User: The target is a sensor of blue light using FAD, from Chromatiaceae: MFITRLIYCSELSGVDKDAITNILQVSRQKNAKAGITGMLLFNGVYFLQCLEGSRDAVNETYHRIVHDNRHSRPVLLTCEELSQRDFTDWDMAYVPWTAEIRSIVRCFSVDDEFDPYKLGAQSAIGLFRALRDRLPDNEFWSKPLQTA

The starting minibinder is: MSLEEKIAELGFIILDDPEELSSEELVAEAKRLLKKLMEKLKNIEDDEEAREMRQDLKESREILKAENVSNFEIFETLQAMMLVAYQFKKRNQ

A model of the two together, with the target as the first chain:
Amino acid sequence: MFITRLIYCSELSGVDKDAITNILQVSRQKNAKAGITGMLLFNGVYFLQCLEGSRDAVNETYHRIVHDNRHSRPVLLTCEELSQRDFTDWDMAYVPWTAEIRSIVRCFSVDDEFDPYKLGAQSAIGLFRALRDRLPDNEFWSKPLQTA
Amino acid sequence: MSLEEKIAELGFIILDDPEELSSEELVAEAKRLLKKLMEKLKNIEDDEEAREMRQDLKESREILKAENVSNFEIFETLQAMMLVAYQFKKRNQ
Repeated sequence: MFITRLIYCSELSGVDKDAITNILQVSRQKNAKAGITGMLLFNGVYFLQCLEGSRDAVNETYHRIVHDNRHSRPVLLTCEELSQRDFTDWDMAYVPWTAEIRSIVRCFSVDDEFDPYKLGAQSAIGLFRALRDRLPDNEFWSKPLQTA
Repeated sequence: MSLEEKIAELGFIILDDPEELSSEELVAEAKRLLKKLMEKLKNIEDDEEAREMRQDLKESREILKAENVSNFEIFETLQAMMLVAYQFKKRNQ
């Protein structure tokens, strides 16, 4: 038995902020049902996401992202098999673009501006692990998502 | 219920039950929680982490003051506030 970990990046297509909320709403419901954990970072331009779960669930989720017209230019940064999850404490944590988070992201950037398309696989994994250390675990969520 | 839990719960309303509160109600409650969080940060030692936390709350306040704040901006602000509240809690352990 193993866990599939997939990291991808993409750009937001369009300017409608309510579309971002809808992406998060639908993603939260589907990931919880599929047993997907990980992190999503969005900085107003780029999505960077780590997905961990079964091979089938992760692949199905990535295919939906590739076909979603609100994601432009999706690029797979890495996909690998793990013996255990790195992100077990959240369903899918949203990483807010705070000063602290920008400071962490800068440690993994070669330029003044963050460009996830320039991340190597090991740098992307390192970045998500650094972000994990800053995020609250599941016990901070007072209302877990209820699955039907 | 702790302050970080209240902040998280308000954010989940936006994701899970978007019709429960209007944007005006969300902003009002977010401002109330922000004020409480800013009060907690008044007495911490001034180091780089504390300065980042205070800067994040200052940015949150400006977003919530803006005209026509979107539900996404409220959600992202609440997530930022939740991280600051979590950092404060860990700092005091």

Where do they meet?

Advisor: Binder helix 1 lies against target L24, Q25 and R28, and helix 3 against target T98, A99 and R102. Helix 4 reaches from target K17 across Y94 and P96 to L135 and P136. All structures and binding changes here are computational predictions, not observations.

User: Were the binder to carry D16N, how would it fare against the parent sequence, meaning the best design so far?

Advisor: Likely far worse. In helix 1, D16 forms a salt bridge with target R28. Asparagine is similar in size but neutral, so the missing charge is a plausible cause, though the variant cannot be reliably placed on the target.

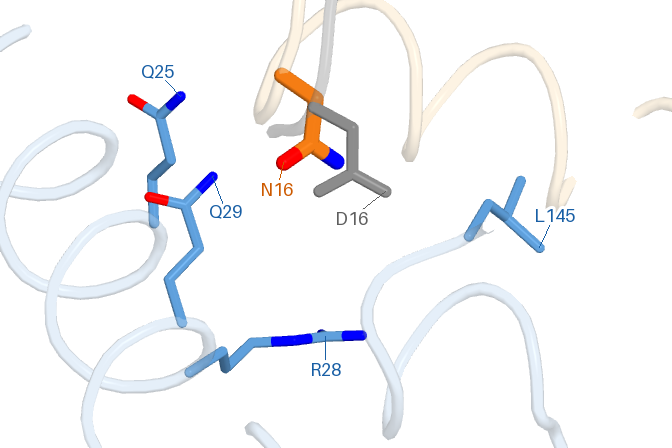
D16N near target Q25 and R28, with the old side chain gray, the new one orange and target residues blue. Each close-up shows one of several predicted models, with close polar atoms joined by dashes; the text follows the consensus of the predictions, so the two can differ.

User: Would you expect F72W to help engagement?

Advisor: No, it should hinder it greatly. F72, in helix 4, nestles among target K17, I20, L24, F42 and Y94. Tryptophan may be too bulky there, but no dependable structure emerges to confirm that.

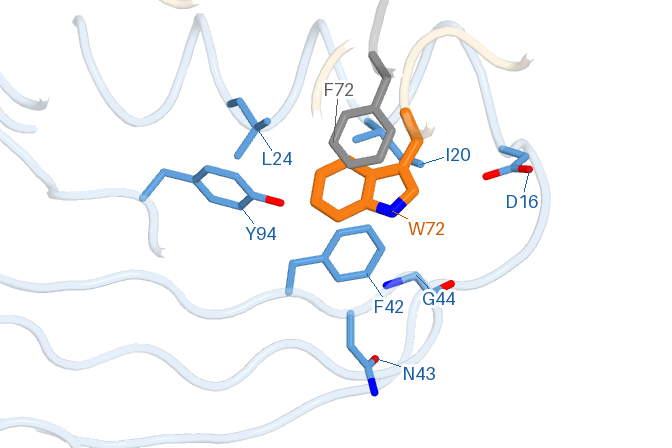
F72W beside target I20, L24, F42 and Y94.

User: Evaluate L15K against the parent sequence.

Advisor: It probably underperforms by a wide margin. L15, in helix 1, rests against target L24, Q25 and R28. The variant's placement is uncertain, but partly burying a charge where leucine sits is presumably costly.

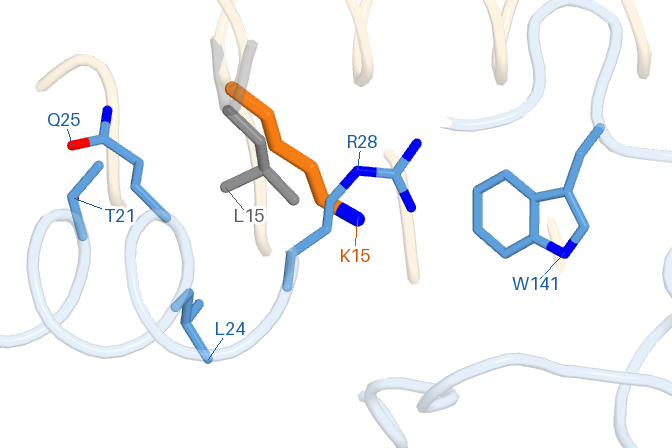
L15K, laid onto the earlier design's pose, near target L24, Q25 and R28.

User: Gain, loss or no change from Q87H?

Advisor: A predicted gain, and the swap is kept. In helix 4, Q87 hydrogen-bonds to target E100. Histidine preserves that bond, leans on target R134 and bonds to its backbone. Binder E49 also gains a salt bridge to that arginine, so engaging it may explain the benefit, although other contacts shift too.

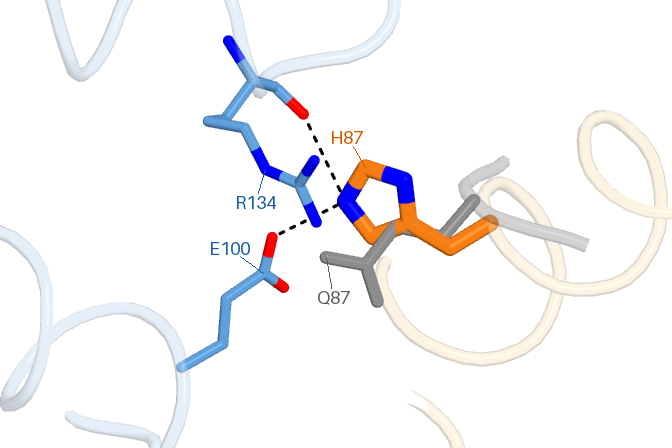
Q87H with target E100 and R134.

User: How would this new parent sequence fare with D16N?

Advisor: Likely far worse again. The salt bridge to target R28 disappears, and asparagine only grazes target Q25. Binder E5 and F12 lose packing too, suggesting that the charge pair steadies helix 1.

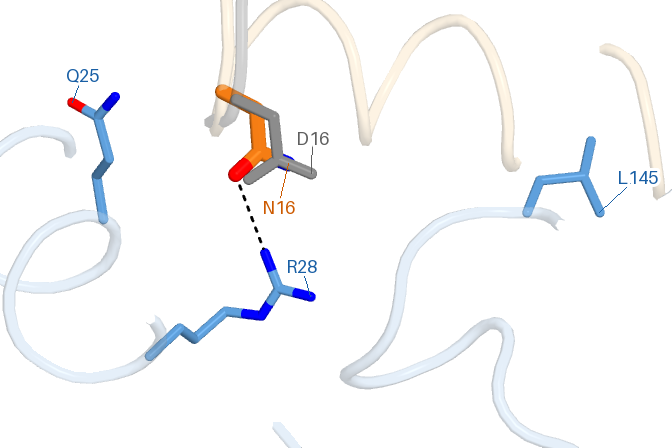
D16N with target Q25, R28 and L145.

User: Should F72M help the binder engage?

Advisor: No, it should hurt considerably. Methionine touches target K17 and I20, but gives up the ring's contacts with target L24, F42 and Y94. Binder E73 also loses its salt bridge to target K17. Since tryptophan fares poorly too, phenylalanine's particular shape seems to matter.

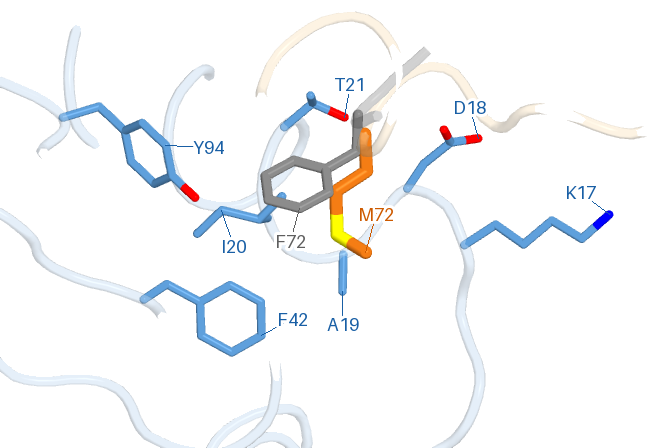
F72M among target K17, I20, F42 and Y94.

User: How does E52N compare with the parent sequence?

Advisor: It probably outperforms it, and is carried forward. E52, in helix 3, lies against target E100 and hydrogen-bonds to target S103, while asparagine contacts target A99 and E100. Removing a negative charge beside a glutamate may ease repulsion, outweighing the loss of binder H87's bond to target E100.

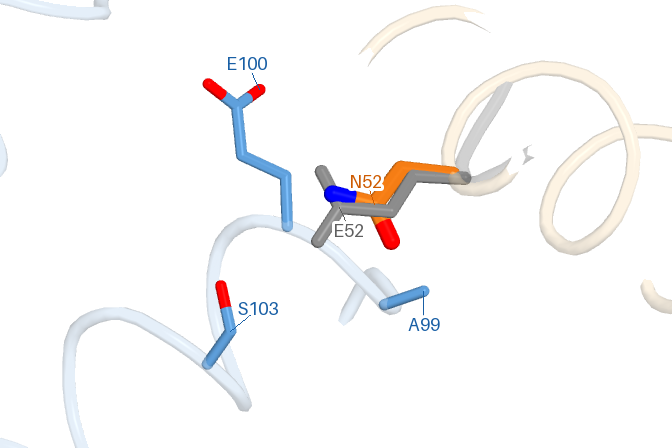
E52N beside target A99, E100 and S103.

User: Is Q79S a gain, a loss or no change?

Advisor: Essentially no predicted change, so Q79 stays. Both side chains, in helix 4, touch target Y94 and P96. Serine adds a hydrogen bond to target W141 without evident benefit.

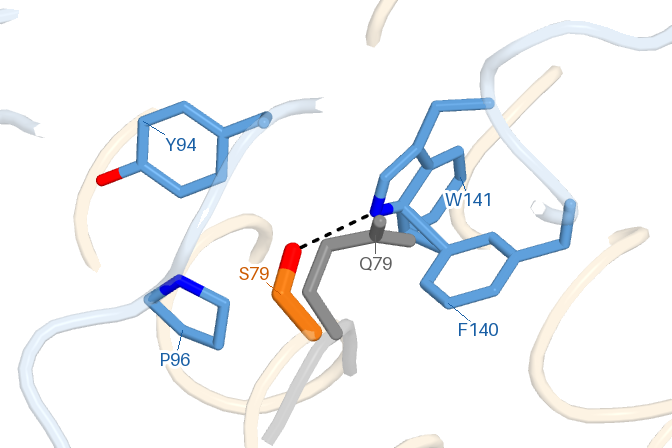
Q79S near target Y94, P96 and W141.

User: Were the binder to carry I14L, how would it do?

Advisor: Likely on par, and I14 remains. Either residue merely brushes target T21 from helix 1, so the branching probably matters little.

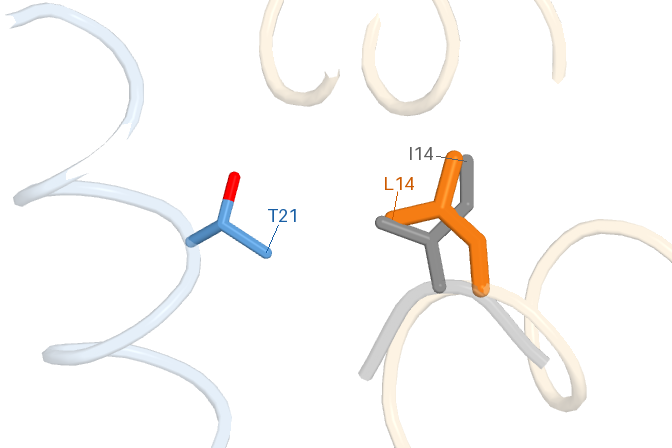
I14L next to target T21.

User: Would you expect L83Y to help?

Advisor: Yes, it should, and it joins the parent sequence. L83, in helix 4, contacts target W141. Tyrosine instead reaches target P96, T98, E100, I101 and L135, and hydrogen-bonds to E100. A ring tipped with a hydroxyl seems suited to this partly greasy, partly polar patch.

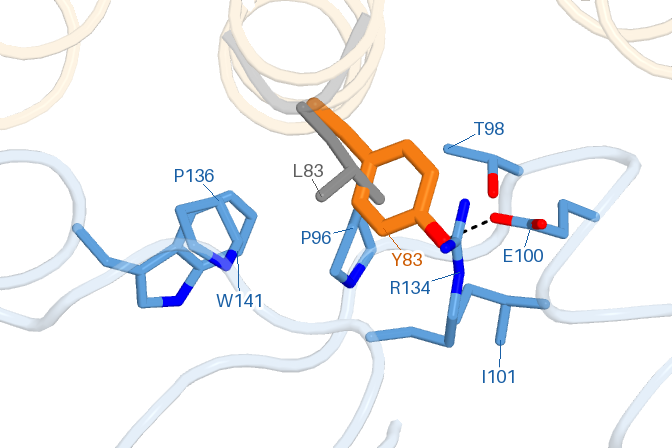
L83Y among target P96, T98, E100, I101 and W141.

User: Evaluate the swap H87Y.

Advisor: It probably falls far short of the parent sequence. Tyrosine retains the packing and backbone bond with target R134, but loses histidine's bond to that side chain. Binder Y83 also loses its bond to target E100 and its contact with target T98 and I101, so the larger ring may displace its neighbour.

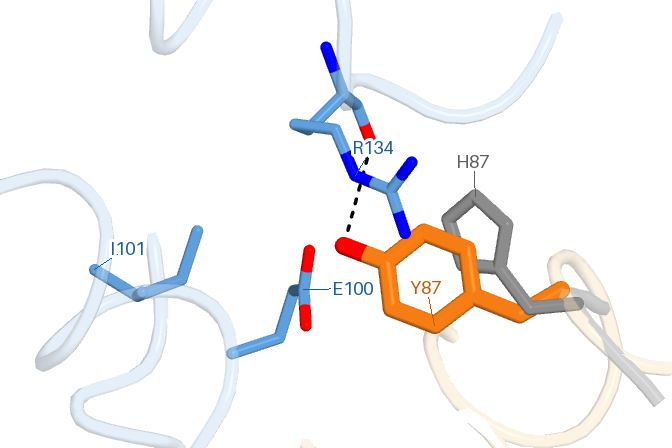
H87Y with target E100, I101 and R134.

User: Gain, loss or no change in the D56Y trial?

Advisor: A large predicted loss. From helix 3, D56 touches target T98 and hydrogen-bonds to the backbone of target A99. Tyrosine probably cannot fit so close, though the variant yields no trustworthy arrangement to inspect.

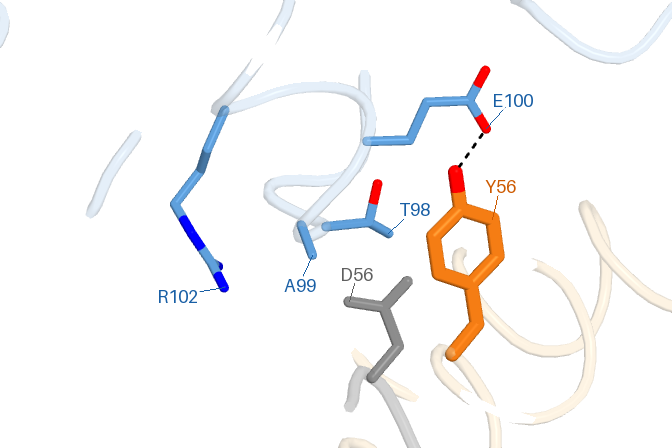
D56Y near target T98, A99 and R102.

User: How would the binder fare with Y83I?

Advisor: Likely far worse than the parent sequence. Isoleucine finds nonpolar contacts with target P96, L135, P136 and W141, but forfeits target T98, I101 and the bond to E100. Like leucine, it lacks tyrosine's reach and hydroxyl, which may explain the drop.

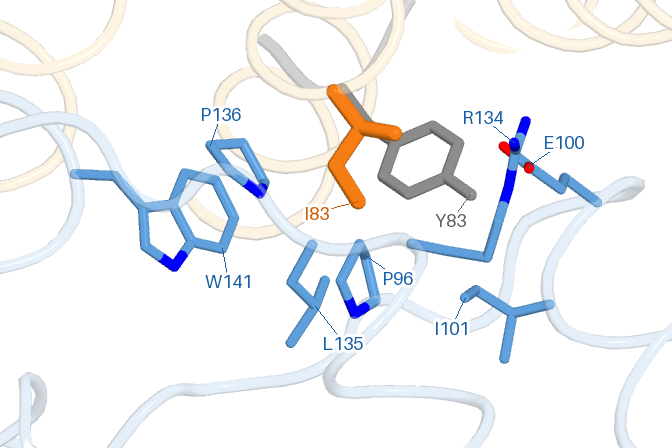
Y83I among target P96, E100, L135, P136 and W141.

User: Would you expect F12V to aid engagement?

Advisor: No, predicted engagement seems unaffected, and F12 stays. In helix 1, phenylalanine lies against target R28, S142 and K143, whereas valine touches target L145. The ring's contacts appear dispensable.

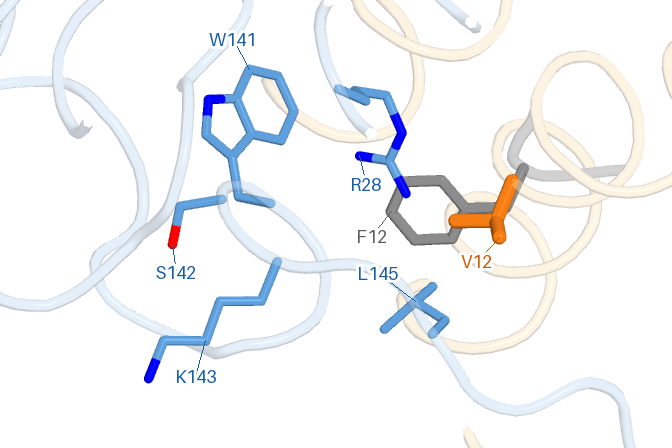
F12V near target R28, S142, K143 and L145.

User: Evaluate E76R against the parent sequence.

Advisor: It probably matches it, so E76 is retained. This helix 4 glutamate hydrogen-bonds to target Y94. Arginine instead bonds to the backbone of target F42 and rests on target W97, apparently an even trade despite the reversed charge.

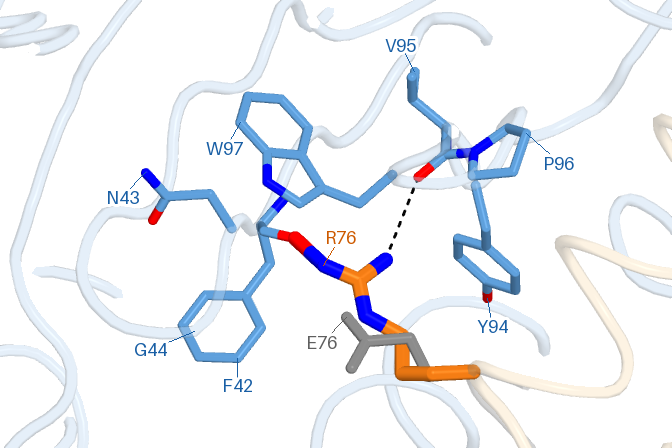
E76R with target F42, Y94 and W97.

User: Which design comes out best overall?

Advisor: The one carrying E52N, L83Y and Q87H, predicted to be far better than the start: MSLEEKIAELGFIILDDPEELSSEELVAEAKRLLKKLMEKLKNIEDDEEARNMRQDLKESREILKAENVSNFEIFETLQAMMYVAYHFKKRNQ

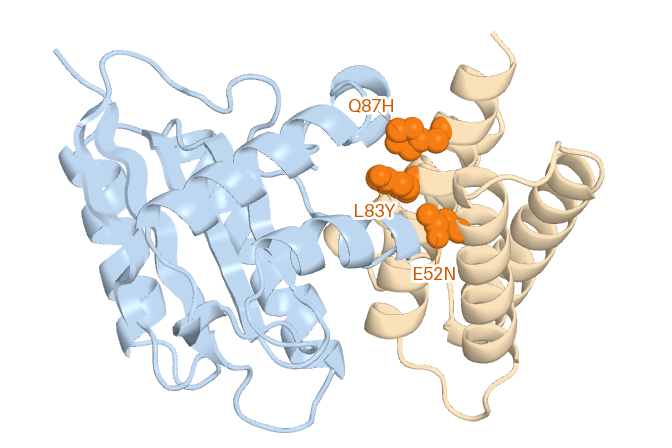
The final complex, with the target pale blue, the binder pale orange and the side chains changed by E52N, L83Y and Q87H as orange spheres.

User: What does this target want from a binder?

Advisor: The predictions favor aspartate at binder position 16 to pair with target R28, leucine at 15 against target L24, and phenylalanine at 72 against target I20 and F42. Across the site, they favor compact aspartate at 56 by target A99, neutral asparagine at 52, tyrosine at 83 reaching target E100, and histidine at 87 bonding to target R134. Binder positions 12, 14, 76 and 79 each tolerate the swap tried.

They argue against neutralizing binder position 16, putting lysine at 15, resizing or removing the ring at 72, using a shorter aliphatic residue at 83, or placing tyrosine at 56 or 87.